Antibody design against a trigger factor ribosome-binding protein

The target is a bacterial trigger factor ribosome-binding domain-containing protein: MIDISFEINGRRVDPHRMQDALEGAVLQSVKEKITSKIRNIRDQKTGLPPKIRVKGTSIRNLSFDIEGSEEVIKLVKEKLK

The starting antibody Fv, with each chain numbered sequentially: VH: QVQLVQSGAEVKKPGSSVKVSCKASGGFYFNNATSWVRQAPGQGLEWMGWILVNFGIKNYAQKFQGRVIITADESSNTAYMELNSLKSEDTAVYYCAKDDHPLFPTPDKDDLPDGAIWGQGTMVTVSS VL: DIVLTQTPLSLPVSLGDQASISCRSSQSLLDSDGDTRLHWYLQKPGQSPKLLIYKASNRASGVPDRFSGSGSGTDFTLKISRVEAEDLGVYFCSQESPYGPETFGAGTKLELK

Modelled complex:
Amino acid sequence: MIDISFEINGRRVDPHRMQDALEGAVLQSVKEKITSKIRNIRDQKTGLPPKIRVKGTSIRNLSFDIEGSEEVIKLVKEKLK
Amino acid sequence: QVQLVQSGAEVKKPGSSVKVSCKASGGFYFNNATSWVRQAPGQGLEWMGWILVNFGIKNYAQKFQGRVIITADESSNTAYMELNSLKSEDTAVYYCAKDDHPLFPTPDKDDLPDGAIWGQGTMVTVSS
Amino acid sequence: DIVLTQTPLSLPVSLGDQASISCRSSQSLLDSDGDTRLHWYLQKPGQSPKLLIYKASNRASGVPDRFSGSGSGTDFTLKISRVEAEDLGVYFCSQESPYGPETFGAGTKLELK
């Protein structure tokens, strides 16, 4: 399973437990979009999936911090463009 | 360098609708909202709503709720703003705007300027 | 909604003067990360707004160093150390909160005496 975590304003958040319904819906949609684009990417040596930290100070402007080998990071970046 | 190019000026009758387009080109990032803002002649700026183009998720200013429809076409990187039941006070220049926020931050360079990139504006004139 | 109040609404100047424009927010714009999403724009006649200052004090790319922004919380100031002809126009402050609508000040017209 792909590990996708969310951090808004320096605080780890769970899209399913957000108090603001719009915020929760946005982050859930982002999770689904990322998953559909990169579900098959694995490290060739370890077989491990990438880890994605979705970060921002606002749901309107999110950045993706990718953890994995340099090869895996490159593949994920190509898919998420 | 992201550029926003809007559709051309329109003249409309009261009660009709207008749909303005905003196409992003150059370093487009799918994670950034596109906002719609209008400016009546000689007046200030009024936010109408935003959309996350690649997700189709939107938020409207309460004043326009029920009259505005903001949509997007991810494949063409184009956002649209439709305003219904036009009145003479809807005469304004309509702008799209977005932030130039990086999609993949680097460990040693996280402090990129947050800034709005604005389209050239679309004049909509509502007159009988 | 957060209300931004700009003063003055009109600022007559001579070229070379120092100019100072105030923007006050109805509530604090300081977020939990210590960021303040208060921005300044210049709109010249017939043009779209252009970003001058972001996050209260940071100059946008290509903006001359005669422009400076300061302030925190609810009180913000844009200063122009020596006004040039190209600086004439309408200045807007804006705010964007993480969870709410964008709002704008009413604008300050910088014009020749």

All structures and shifts in binding described here are a computer model's predictions, not laboratory observations.

What does VH N31→L + VH D99→E + VL Y99→R do to the starting design? Predicted binding stays about the same. VH L31 trades a hydrogen bond to the target's L62 backbone for wider contact that includes V30 and F64. VL R99 leaves target E23 for a salt bridge with D20, while hydrogen bonds to target N61 and S63 disappear. Gains and losses may cancel, and the start remains the running best.

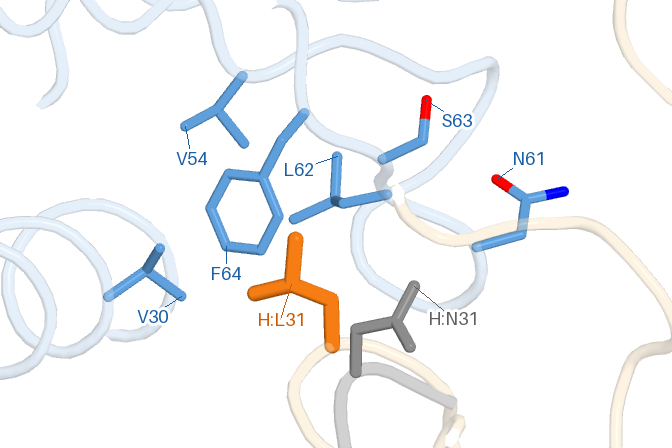
VH N31→L near target V30, L62 and F64, with the old side chain gray, the new one orange and the target blue. Here and below, any dashes link polar atoms that lie close in one sampled model; the text counts only contacts that most of the models share.

What comes of VH P105→T + VL D33→P? The modelled interaction gets much stronger, and this becomes the running best. In CDR-H3, T105 keeps proline's contact with target S63, reaches D65 and forms a backbone hydrogen bond with F64. Threonine has the backbone NH that proline lacks, which plausibly helps the loop pair with this target strand. VL P33 lets go of target N9, and VH D99 gains a salt bridge with target R60. Neither change is tested alone.

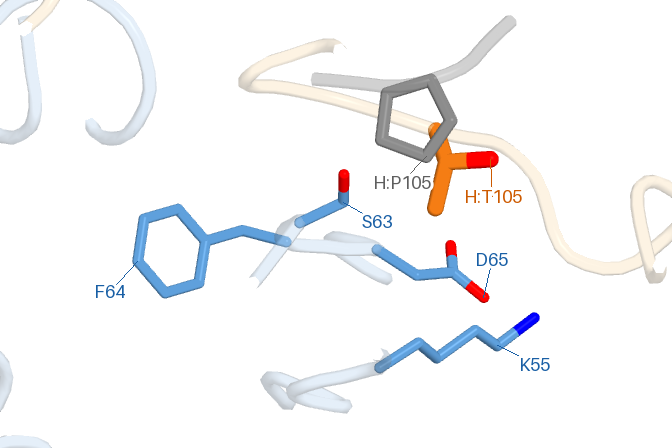
VH P105→T beside target S63, F64 and D65.

How does VH N31→R + VH L112→R + VL S97→K fare? It is a poorer predicted binder than the running best. VH R31 bonds through its backbone to target N61 and L62, but none of the added positive charges finds a salt bridge. VH D99 loses its bridge to target R60, and VH T105 slips off target S63 and D65, which may explain the decline.

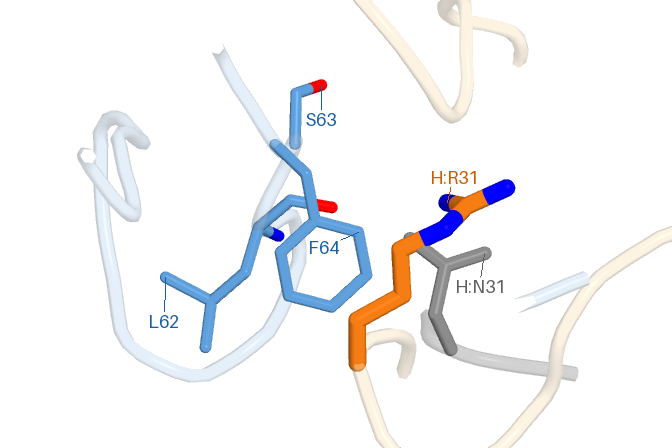
VH N31→R beside target L62, S63 and F64.

What happens with VH D99→T + VH P102→L + VH L103→S? The design is far less likely to bind, by the model, which cannot place it reliably. In the running best, these CDR-H3 residues hold target R60, N61, S63 and F64. Removing a charge, a rigid proline and a hydrophobic side chain together probably undermines the loop's grip.

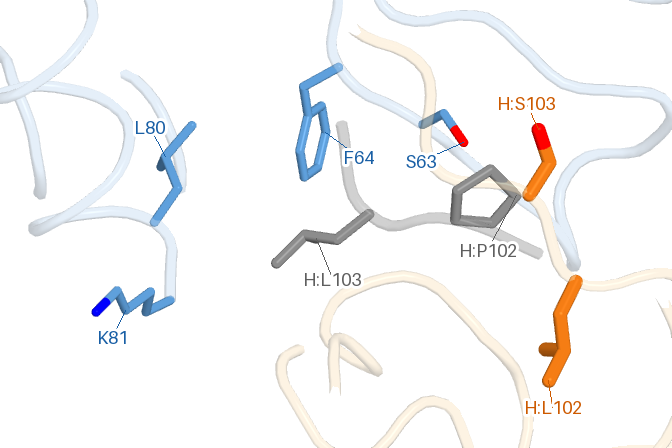
VH P102→L + VH L103→S, overlaid on the earlier pose near target S63, F64 and L80.

What is the effect of VH D114→N + VL E96→R? This step is predicted to destabilize the complex. VL E96 forms a salt bridge with target R60, whereas arginine puts a like charge beside it, and the bridge from VH D99 goes too. Repulsion is a reasonable explanation, although VH position 114, which grazes target N61 before and after, also loses an acid.

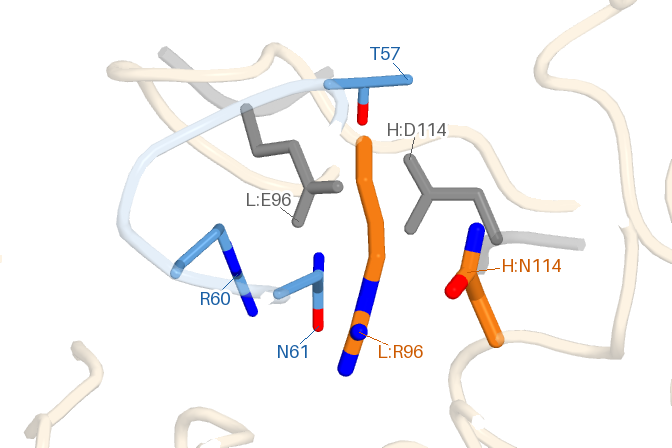
VH D114→N + VL E96→R near target T57, R60 and N61.

Where does VH A33→Y + VL S32→T + VL Y99→H lead? The modelled interaction gets weaker. VL Y99 lies against target D20, E23 and I59, and histidine keeps none of these contacts. VH Y33 still hydrogen-bonds to target R60, but alanine's backbone pairing with it is gone, as is the bond from VH S35. Either site could be responsible, while VL position 32 stays peripheral.

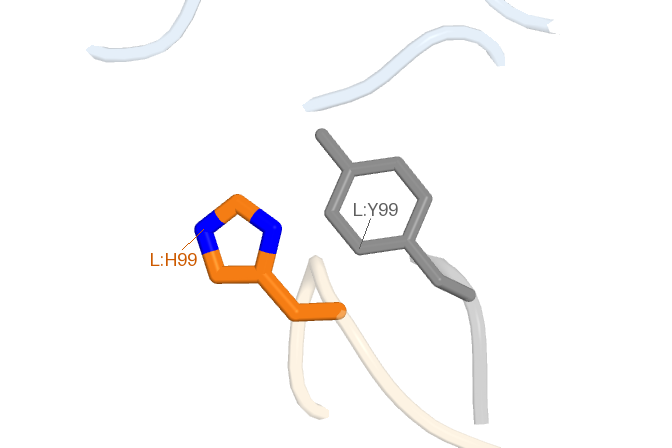
VL Y99→H, with the old binder overlaid on the new pose and no target residue near enough to draw.

What about VH F30→L + VH K109→G + VL D35→N? It is predicted to boost binding and becomes the running best. VH L30 nestles against target K33 and F64, where phenylalanine has no lasting contact going into this step. VH D110 gains a salt bridge with target K55, perhaps because removing the neighbouring VH lysine eases repulsion. VL position 35 only skims target T57 either way. The credit cannot be divided among the changes.

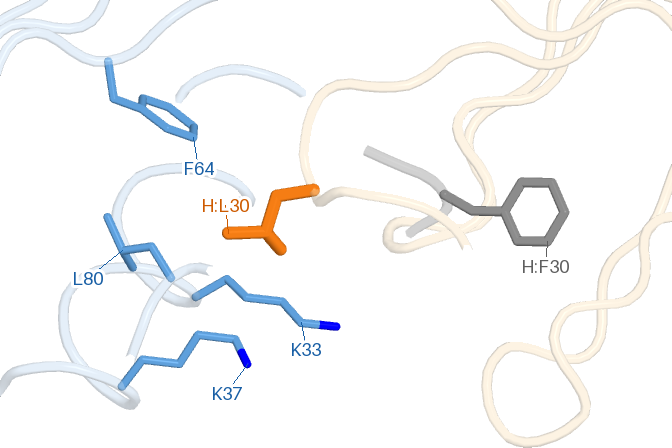
VH F30→L near target K33, K37, F64 and L80, with the old binder overlaid on the new pose.

How does the model respond to VH D99→T + VH P102→A + VH F104→L? The result is a far poorer predicted binder, with no dependable bound structure. Threonine cannot replace aspartate's salt bridge to target R60, and alanine may loosen the loop at target S63. Leucine may also underfill the patch that VH F104 covers, formed by target F64, I66, K77 and L80.

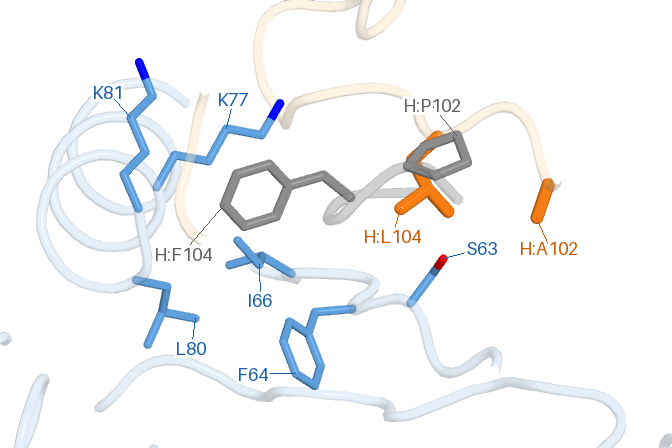
VH P102→A + VH F104→L, overlaid on the earlier pose near target S63, F64, I66 and L80.

What follows from VH P102→L + VH L103→E + VH F104→Y? Predicted binding diminishes sharply, and the model settles on no clear arrangement. The original residues follow the target strand at S63 and F64 and cover the adjoining hydrophobic surface. A charged glutamate beside target F64 would presumably be costly, but there are no trustworthy new contacts to confirm this.

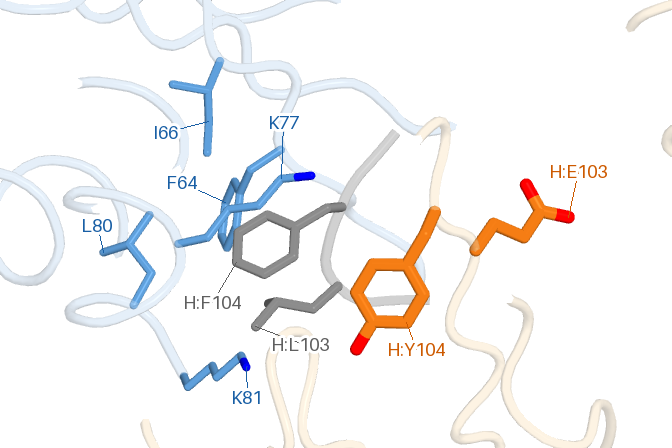
VH L103→E + VH F104→Y, overlaid on the earlier pose near target F64, I66, K77 and L80.

How does VH L52→F + VH L103→S compare with the running best? The modelled interaction gets much weaker. VH F52 keeps target V26 and reaches I59 and R60, though VH W50 loses its contact with target I59. VH S103 retains the backbone bond to target F64 but gives up leucine's hydrophobic contact. This suggests that backbone pairing alone is insufficient, although crowding by the new ring could contribute.

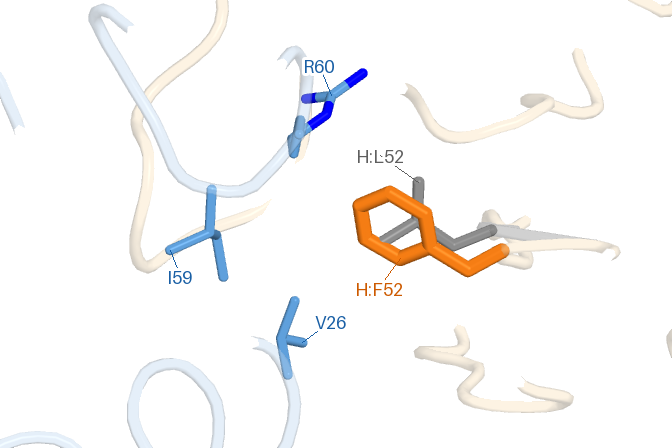
VH L52→F beside target V26, I59 and R60.

What does VH D99→Y + VH F104→Y + VH L112→F bring? It is predicted to destabilize the complex severely. VH Y99 rests against target R60 and N61 without aspartate's salt bridge. VH Y104 gains a hydrogen bond to the target's K77 backbone but loses L80, and VH F112 finds no lasting partner. The new contacts seem a poor trade for charge pairing and hydrophobic fit.

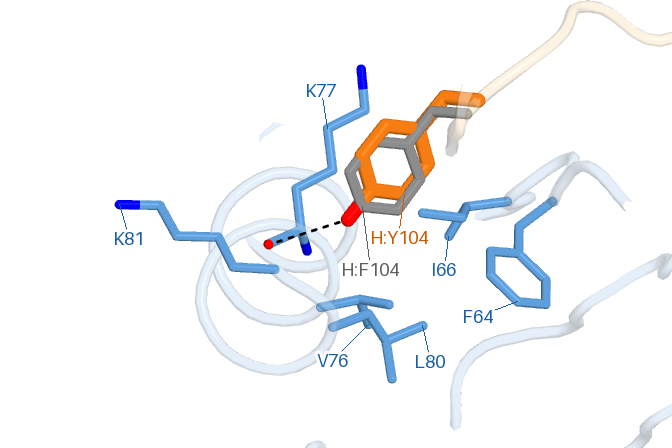
VH F104→Y among target F64, I66, K77 and L80.

And VH N31→D + VH F104→V + VH T105→W? By the model, this design is much less likely to bind, and its position on the target is uncertain. The replaced residues line the target from L62 to I66. Valine may be too small for phenylalanine's patch, tryptophan too bulky beside the strand, and aspartate unwelcome near hydrophobic target L62.

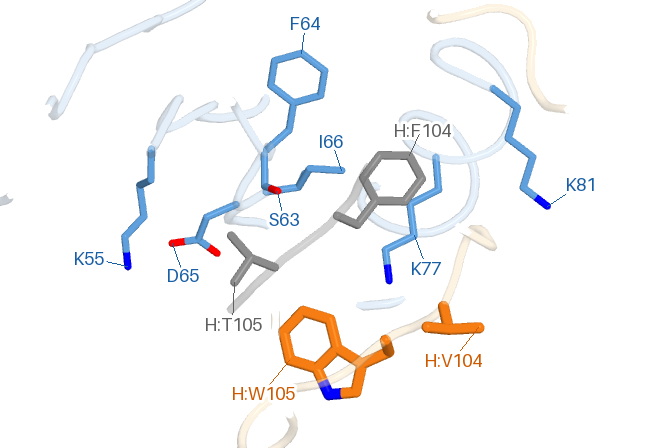
VH F104→V + VH T105→W, overlaid on the earlier pose near target S63, F64, D65 and I66.

What results from VH N31→F + VH S35→P? The pair is predicted to diminish binding. VH F31 exchanges the hydrogen bond to target L62 for contact with V30, K33 and F64. VH P35 loses serine's hydrogen bond to target R60 and may distort the local backbone, so the cost need not come from phenylalanine.

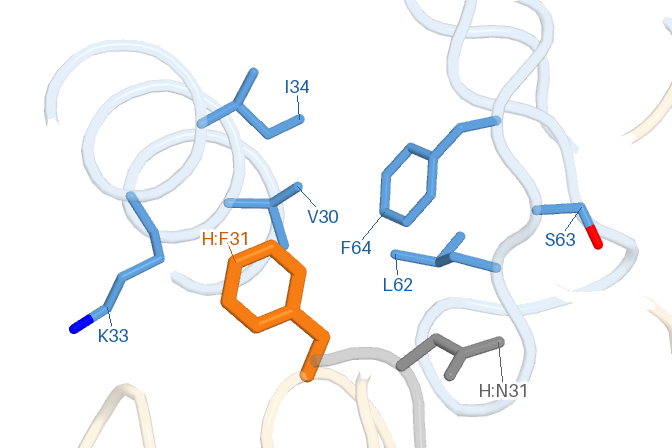
VH N31→F near target V30, K33, L62 and F64.

How does VH F55→M + VL S32→T + VL E96→S turn out? It gives a much poorer predicted binder. Methionine meets the same target helix residues as phenylalanine, S29, V30 and K33, while the VL positions remain marginal at target N9 and R60. The contacts do not explain so large a drop.

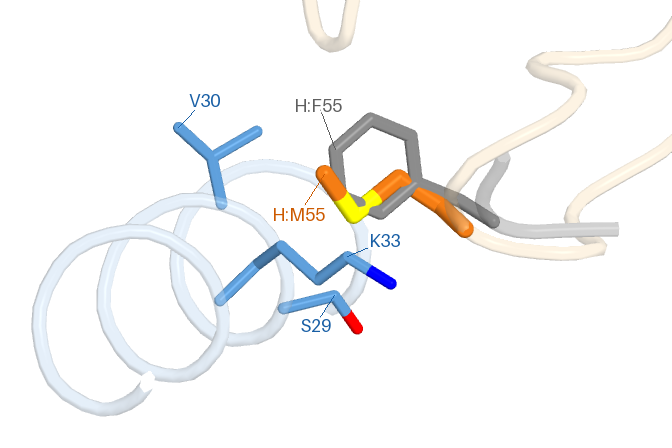
VH F55→M against target S29, V30 and K33.

What happens with VH N31→V + VL P98→V + VL Y99→R? The design is more likely to bind, by the model, and becomes the running best. VH V31 replaces a hydrogen bond with hydrophobic contact across target V30, L62 and F64. VL V98 engages target E23, S58 and I59, where proline only brushes S58. VL R99 forms a salt bridge with target D20, replacing a tyrosine that by now has no firm contact. Any of these could supply the gain.

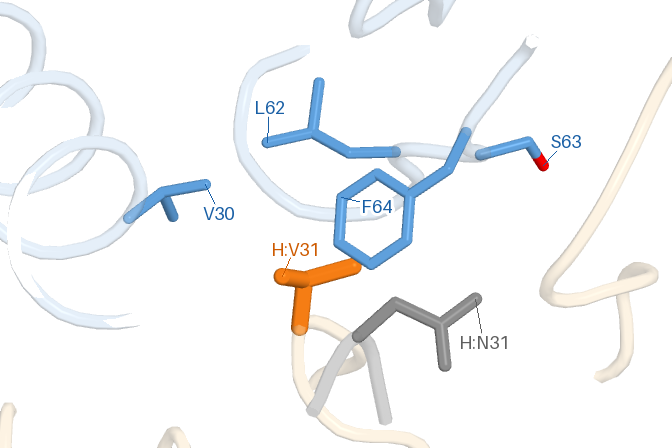
VH N31→V near target V30, L62 and F64.

What is the outcome of VH D99→E + VL G34→E + VL S97→N? The modelled interaction gets weaker. VH E99 preserves the salt bridge to target R60, and the new VL residues hardly meet the target. However, VH T105 loses contact with target S63 and D65, and VH P107 its backbone bond to target K55. The longer acid may nudge CDR-H3, which also loses bonds in the first step, though without a net cost there.

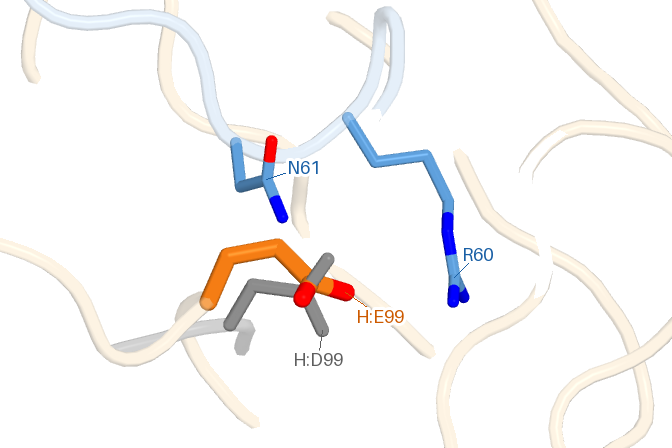
VH D99→E beside target R60 and N61.

What does VL E96→I + VL S97→N do? Predicted binding is essentially unchanged, and the running best stays. VL I96 leans on target R60, which glutamate only grazes in this design. VL N97 stays clear of the target, and VL V98 loses target E23. An acid at VL 96 therefore appears dispensable here.

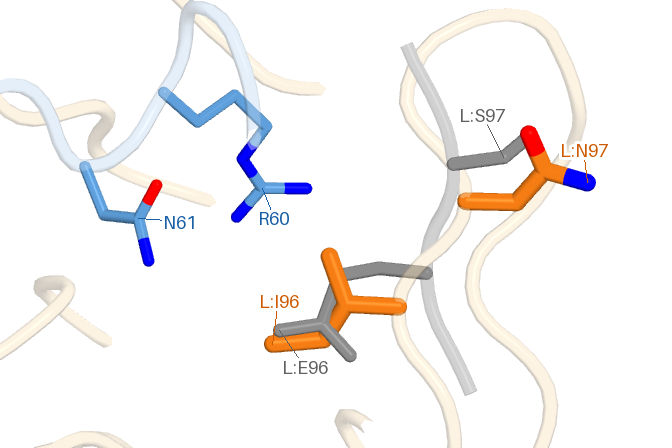
VL E96→I + VL S97→N near target R60 and N61.

What comes of VH L103→V + VH T105→V + VL K55→Y? It is predicted to destabilize the complex greatly. Both valines keep their predecessors' contacts along the target strand, and VL Y55 stays at the fringe near target T57. Elsewhere, salt bridges to target K33 and R60 appear, but VH W50 loses target L22, and VH T106 and P107 lose their backbone bonds to target K55. A shifted loop may be involved, though the contacts explain the drop only partly.

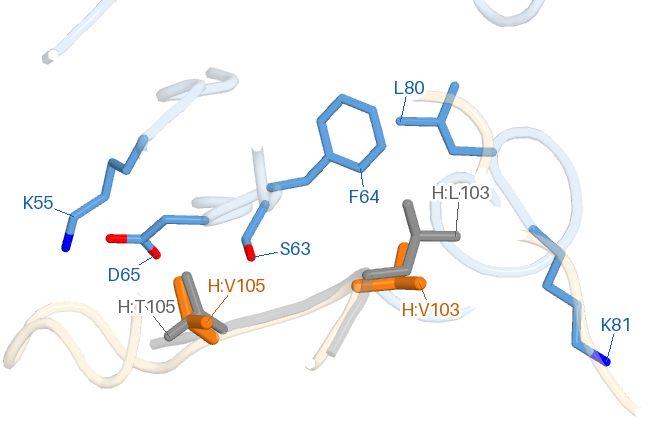
VH L103→V + VH T105→V near target K55, S63, F64 and D65.

The overall best carries VH F30→L + VH N31→V + VH P105→T + VH K109→G + VL D33→P + VL D35→N + VL P98→V + VL Y99→R. It is a far better predicted binder than the start, and its interface is modelled with moderate confidence.

Its sequence is: VH: QVQLVQSGAEVKKPGSSVKVSCKASGGFYLVNATSWVRQAPGQGLEWMGWILVNFGIKNYAQKFQGRVIITADESSNTAYMELNSLKSEDTAVYYCAKDDHPLFTTPDGDDLPDGAIWGQGTMVTVSS VL: DIVLTQTPLSLPVSLGDQASISCRSSQSLLDSPGNTRLHWYLQKPGQSPKLLIYKASNRASGVPDRFSGSGSGTDFTLKISRVEAEDLGVYFCSQESVRGPETFGAGTKLELK

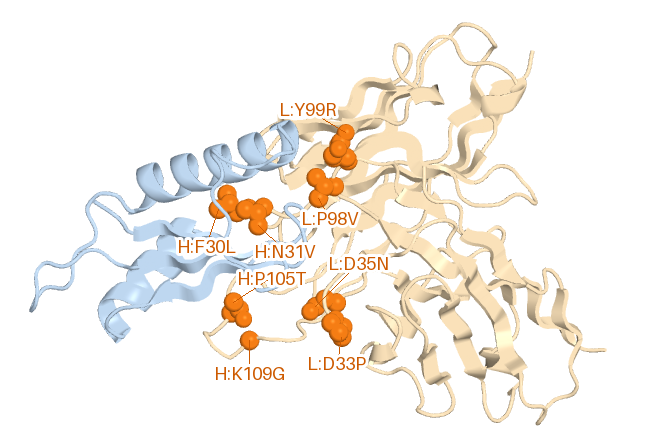
The whole final complex, with the target pale blue, the binder pale orange and side chains that differ from the start as orange spheres.

The predictions favor a CDR-H3 that pairs with the target strand around F64 and covers the hydrophobic surface beside it, using proline at VH 102, leucine at 103, phenylalanine at 104 and threonine at 105. They also favor aspartate at VH 99 and serine at VH 35 to hold target R60. Around this core, the preferred design has aliphatic residues at VH 30, VH 31 and VL 98, phenylalanine at VH 55 against the target helix, and arginine at VL 99 facing target D20.

The model argues against adding positive charge near target R60, removing the acid at VH 99, or replacing VH L103 or F104, where even similar side chains accompany large predicted losses. Because every step combines changes, these preferences are inferences from the overall pattern.